A histidine sat among the helices at this site on a GntR family transcriptional regulator from Roseobacteraceae, offering a ring that could either stack or hydrogen bond. Nearby lay a leucine, an isoleucine, several threonines and a few charged side chains.

The target sequence: MAQAAEKLTAASAIYAAIKSDLLRGIFPAGSRLSIKDLADRYETSVNPVREALSRLSAERIVDQREQRGFAVPVITDDDLRELVKTRCWMEDIALRESIANTDETYTLNIITAYHRLAHTQFLGSDGLPNTDWEDRHRMFHLALIANCGSSWLLSFCDHLMFQATRARYLAVTTQHHDNRLRNDEHEALMNAAIEGNADEASKLIDEHYRKTLSLVTRSY

The starting design, a 68-residue minibinder: MNREKFKELRDLLEEFEKDENSKELTKKIVPLTLAVYDEARKEGDEEGFEELYELYEIFQELKEKRKR

Nobody measured binding here; every structure and outcome came from a predictive model. Below, residues numbered above 100 belong to the target, and the rest to the binder.

At the start, the binder's second helix laid Val30, Pro31, Thr33, Leu34 and Tyr37 along Glu104, Leu108 and Ile111, while Arg41 reached Asn191. Its third helix faced Leu108, Thr112, that histidine (His115) and Arg116. Each mutant was made from, and compared with, the best design so far, called the template.

In this binder, tyrosine 56 to asparagine was predicted to reduce binding. On the third helix, Tyr56 had covered Leu108 and Thr112, and with the smaller amide the model could not settle on a complex. This template may have depended on the ring's broad surface.

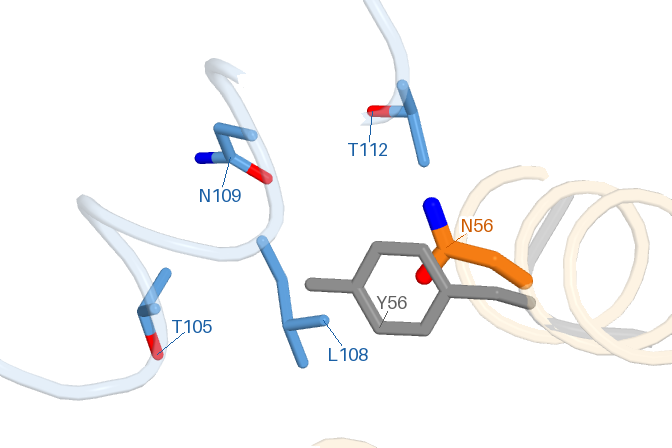
Tyrosine 56 to asparagine, overlaid on the template near Leu108 and Thr112, with the old side chain gray, the new one orange and target residues blue. These views use one predicted model apiece and draw its polar contacts as dashes; only those that persist from model to model count as bonds in the text.

In silico, glutamate 50 to methionine lowered affinity for the target. Glu50, earlier on the same helix, had hydrogen bonded to His115, a role methionine is poorly equipped for. The mutant had no reliable placement, so the lost bond was only a possible cause.

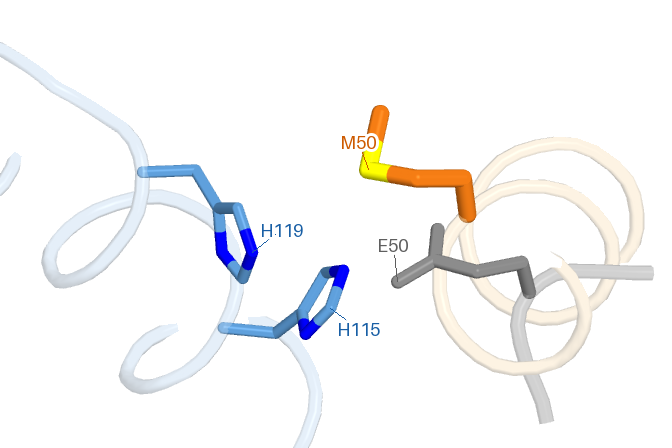
Glutamate 50 to methionine, with the target's His115 and His119.

With valine 30 to arginine and tyrosine 53 to valine, predicted affinity seemed about the same as the template's. Arg30 kept the valine's contact with Glu104, reached Leu108 and hydrogen bonded to Thr105. Val53 still met Thr112 and Arg116 but lost the tyrosine's contact with His115. Gain and loss may have cancelled, and the template stayed.

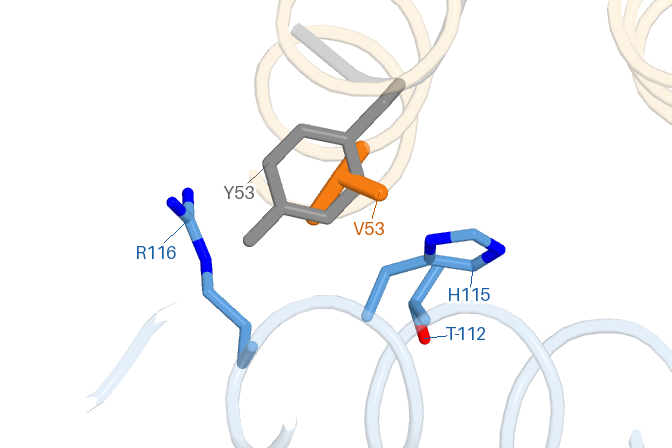
Tyrosine 53 to valine, with the target's Thr112, His115 and Arg116.

The short version for serine 22 to asparagine plus phenylalanine 49 to leucine: likely better binding. Position 22, in a loop, had no lasting target contact in either form, and Leu49 gave up the phenylalanine's contact with His115. The contacts did not explain the gain. Both replacements entered the template, where Tyr56 now also hydrogen bonded to Asn109, and Gln60 to Asn109 and Arg116.

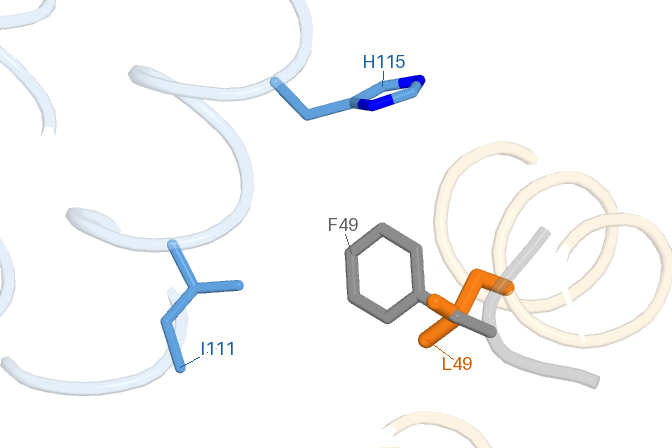
Phenylalanine 49 to leucine, with the target's Ile111 and His115.

In this binder, glutamate 50 to threonine, tyrosine 56 to histidine and glutamine 60 to valine together reduced predicted binding. Thr50 let go of His115. His56 stayed against Leu108 and Thr112, moving its hydrogen bond from Asn109 to Thr112, while Val60 only grazed Thr112 and Arg116. Tyr37 gained Ile194 and Arg41 formed a salt bridge with Glu195, apparently too little to offset the lost polar contacts.

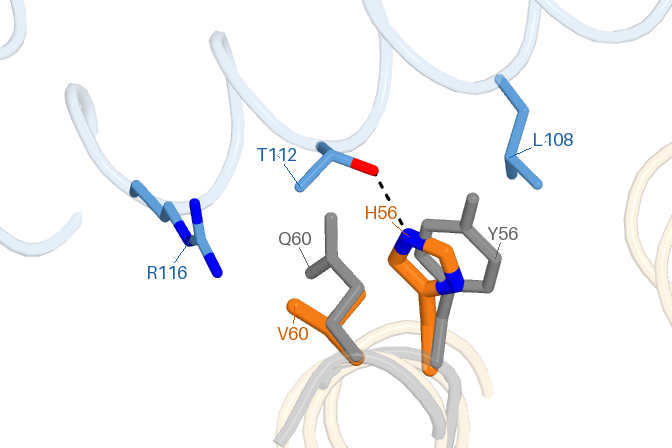
Tyrosine 56 to histidine and glutamine 60 to valine, with the target's Leu108, Thr112 and Arg116.

In silico, leucine 34 to glutamine weakened affinity for the target. From the second helix, Leu34 had rested against Glu104 and Leu108, but glutamine kept only Glu104. A polar amide was probably a poor substitute in a leucine-to-leucine contact that shielded greasy surface from water.

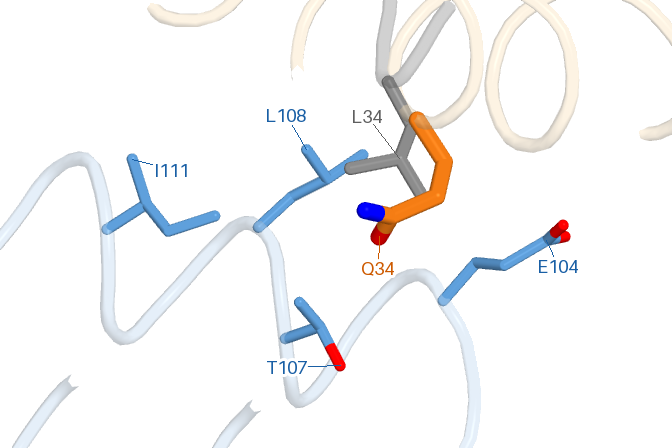
Leucine 34 to glutamine, with the target's Glu104, Thr107, Leu108 and Ile111.

The mutant with glutamate 50 to arginine and tyrosine 53 to arginine seemed far weaker than the template in the prediction. Glu50 had bonded to His115, and Tyr53 had leaned on Thr112 and His115. With both replaced, no dependable complex emerged. Placing long, positive side chains near the target's own Arg116 may have caused repulsion or crowding.

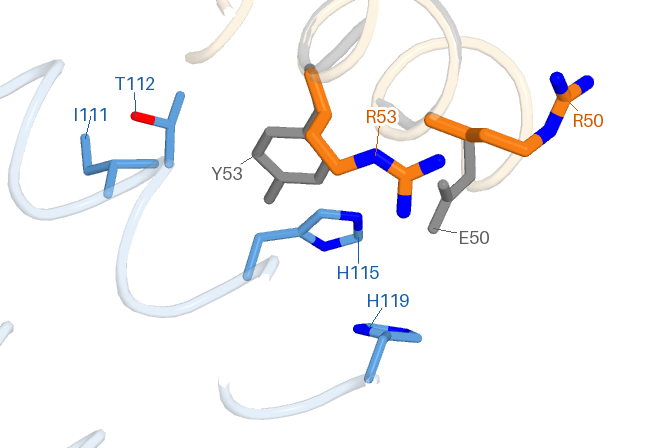
Arginine replacements at 50 and 53, overlaid on the template near the target's Thr112, His115 and His119.

The short version for tyrosine 56 to asparagine, tried on the current template: likely much better binding. Asn56 traded the ring's contacts with Leu108, Thr112 and Asn109 for a hydrogen bond to Thr112, and the binder shifted. Tyr37 met His115, Arg41 paired with Glu195 and Glu50 bonded to His119, while Pro31 loosened from Glu104 and Gln60 left Asn109.

The smaller side chain plausibly allowed this new seating. Since the same replacement had scored as a loss before Asn22 and Leu49 arrived, its predicted value depended on the background. Asn56 joined the template.

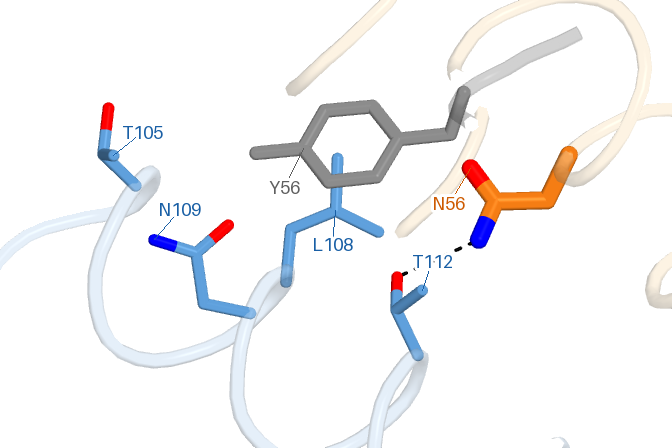
Tyrosine 56 to asparagine, with the target's Thr105, Leu108, Asn109 and Thr112.

In this binder, proline 31 to valine with asparagine 56 to alanine was expected to reduce binding. Valine, like proline, only brushed Glu104. Alanine could not hydrogen bond to Thr112 and made just faint contact there and at Leu108. Gln60 gained bonds to Asn109 and Thr112, and Tyr53 reached Ile111, but the links from Tyr37 to His115, Glu50 to His119 and Tyr53 to Arg116 disappeared. Smallness alone may not have been enough at 56.

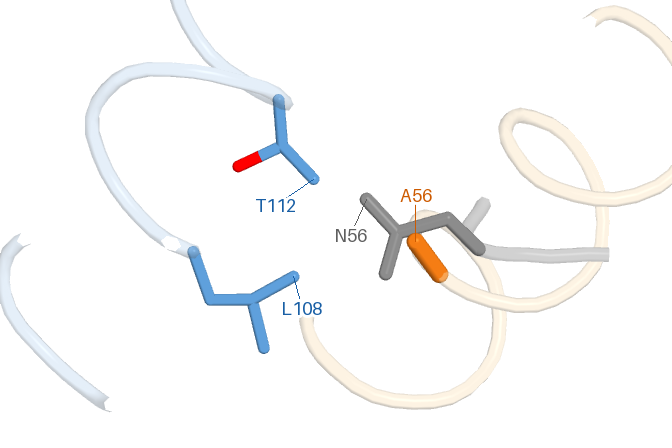
Asparagine 56 to alanine, with the target's Leu108 and Thr112.

In silico, tyrosine 37 to phenylalanine, glutamate 57 to isoleucine and glutamine 60 to tyrosine lowered affinity. Phe37 kept Ile111 and Met190 but exchanged His115 for Ile194. Tyr60 added Arg116 to the glutamine's contact with Thr112. Ile57 lay against His115 and Arg116 without the glutamate's salt bridge to the latter. Losing that charge pair was a plausible cost, though it was not tested alone.

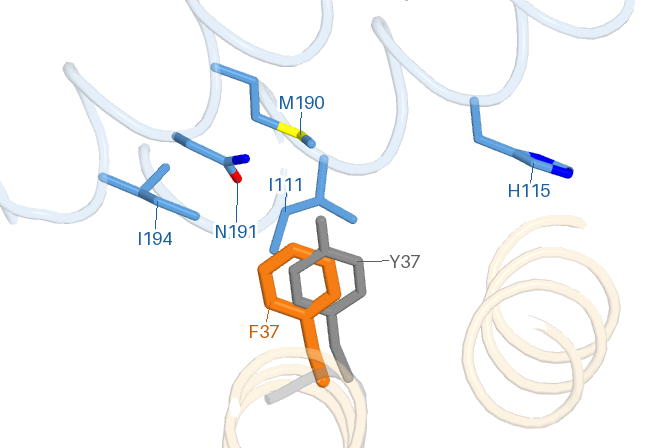
Tyrosine 37 to phenylalanine, with the target's Ile111, His115, Met190 and Ile194.

For proline 31 to histidine, glutamate 50 to threonine and tyrosine 53 to glutamine, modelled affinity appeared higher than the template's. His31 pressed against Glu104 and hydrogen bonded to it, which proline's side chain cannot do. Thr50 dropped the bond to His119, Gln53 retained His115 but not Arg116 or His119, and Tyr37 left His115. The bond to Glu104 was the visible gain, but the credit belonged to the set, and all three were carried forward.

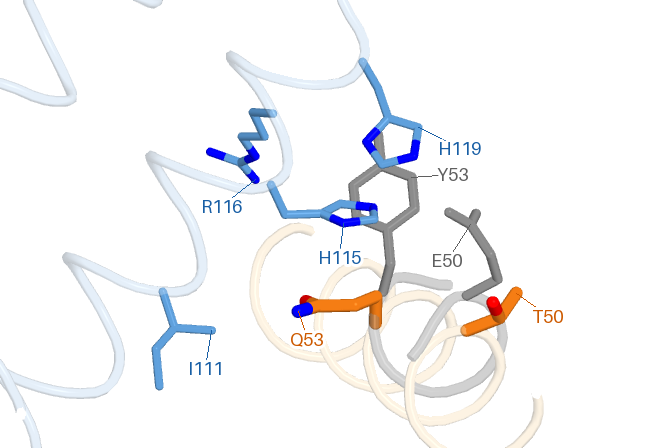
Tyrosine 53 to glutamine and glutamate 50 to threonine, with the target's His115, Arg116 and His119.

The short version for valine 30 to arginine, leucine 52 to valine and glutamine 53 to valine: likely much worse binding. Arg30 kept Leu108 but lost Glu104, position 52 stayed off the interface, and Val53 touched Thr112 as well as His115. Glu57 gained Thr112, while Phe59 left Leu108 and Gln60 left Thr112. Arg30 and Val53 had been tolerated together earlier, so the changed background or Val52, a weaker helix former than leucine, may have mattered.

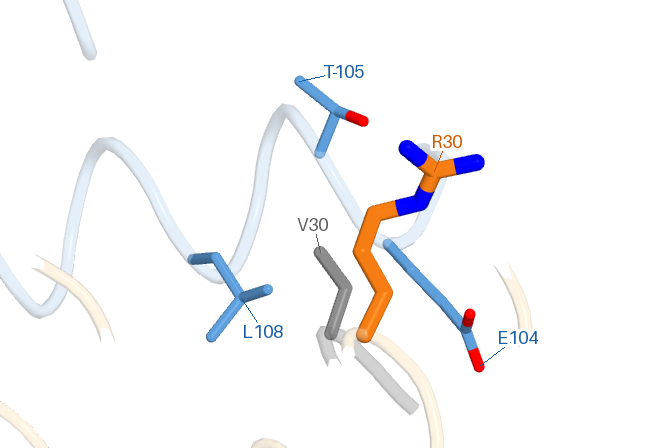
Valine 30 to arginine, with the target's Glu104, Thr105 and Leu108.

In this binder, valine 30 to phenylalanine, leucine 34 to tyrosine and glutamine 60 to methionine sharply reduced predicted binding. Val30 and Leu34 had fitted around Glu104 and Leu108, with Leu34 also on Thr107, and Gln60 had lain against Thr112. The model found no convincing arrangement for the mutant. Aromatic rings on neighboring helical turns were perhaps too bulky for this patch.

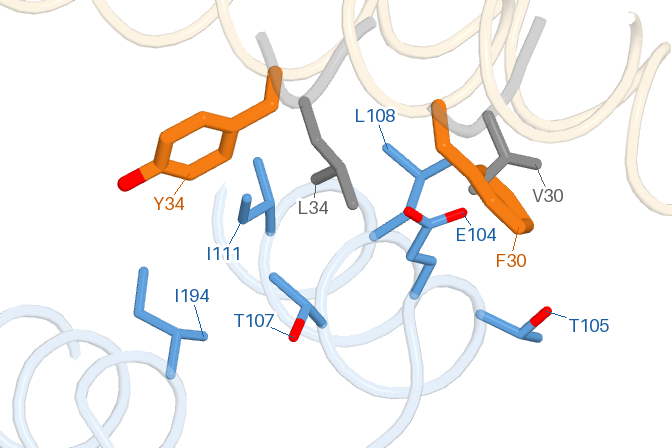
Valine 30 to phenylalanine and leucine 34 to tyrosine, with the target's Glu104, Thr107, Leu108 and Ile111.

In silico, asparagine 56 to serine, glutamate 57 to glutamine and glutamate 64 to methionine greatly lowered affinity. Ser56 preserved the hydrogen bond to Thr112, and Gln53 gained one to His115. Both glutamates, however, had formed salt bridges with Arg116; Gln57 merely lay against it and Met64 made no lasting contact. Leaving that arginine without acidic partners was the likeliest explanation.

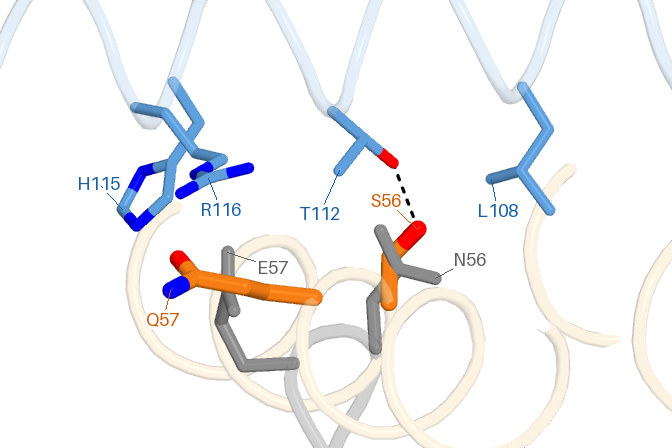
Asparagine 56 to serine and glutamate 57 to glutamine, with the target's Thr112, His115 and Arg116.

With leucine 34 to lysine and glutamate 57 to leucine, computed affinity seemed far below the template's. One replacement put a charge where Leu34 had met Glu104, Thr107 and Leu108; the other removed a charge that had paired with Arg116. The complex could not be placed with confidence, and either mismatch could have been responsible.

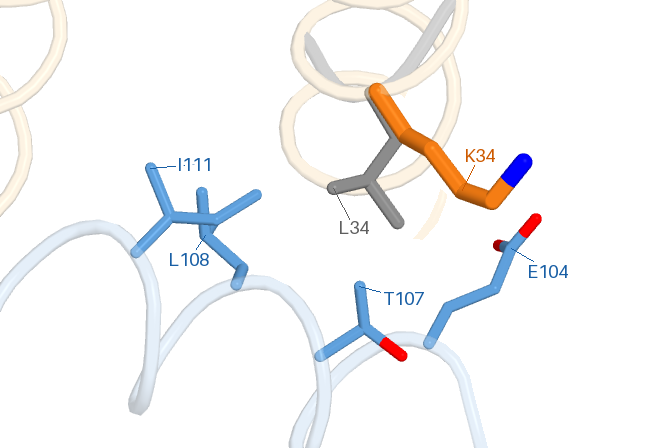
Leucine 34 to lysine, overlaid on the template near the target's Glu104, Thr107 and Leu108.

The short version for arginine 41 to serine: likely much worse binding. Arg41 had reached from the second helix to a salt bridge with Glu195, and without it the model gave no trustworthy complex. Serine is short and uncharged, and because it came alone, the result suggested that this charge pair was an anchor.

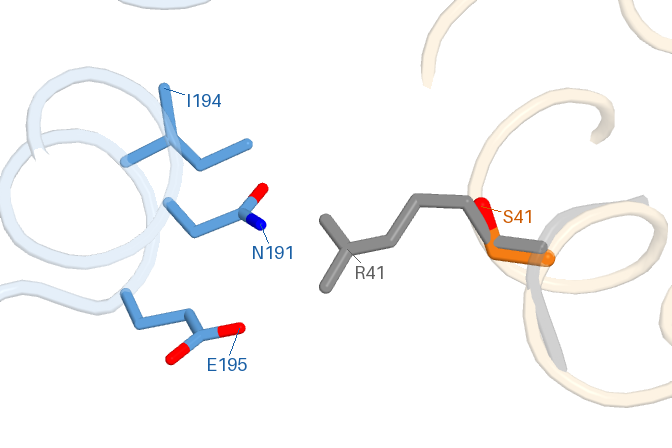
Arginine 41 to serine, overlaid on the template near the target's Asn191, Ile194 and Glu195.

The best design overall carried Asn22, His31, Leu49, Thr50, Gln53 and Asn56. It had a confidently modelled interface and was predicted to bind far better than the start.

Its sequence: MNREKFKELRDLLEEFEKDENNKELTKKIVHLTLAVYDEARKEGDEEGLTELQELNEIFQELKEKRKR

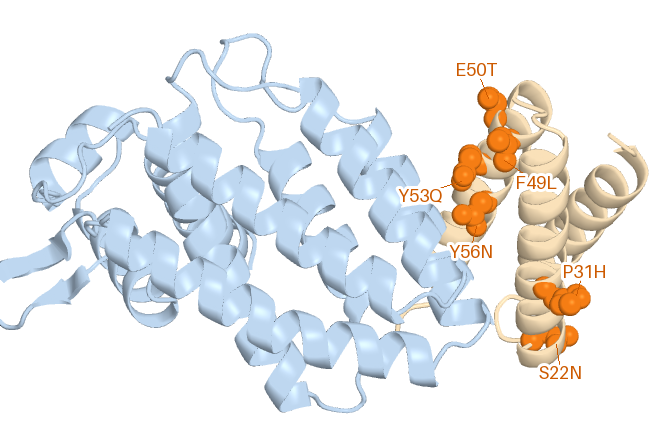
The final complex, with the target pale blue, the binder pale orange and side chains that differ from the start as orange spheres.

The predictions favored a binder that covered the target's nonpolar patch and answered the charges around it. That meant moderately sized aliphatic side chains at 30 and 34 against Leu108, with Tyr37 on Ile111 and Phe59 also on Leu108. It meant arginine at 41 for Glu195, glutamates at 57 and 64 for Arg116, and a hydrogen-bonding histidine at 31 for Glu104. Opposite Thr112, a small polar asparagine at 56 was preferred, though only once Asn22 and Leu49 were present. Gln60 and Gln53 completed the face at Thr112 and His115.

The predictions argued against polar, charged or bulky residues at 34, paired arginines at 50 and 53, and removing the charges that met Glu195 and Arg116. Single replacements supported the choices at 34, 41 and 56; the other preferences rested on combined changes or modelled contacts and were less certain.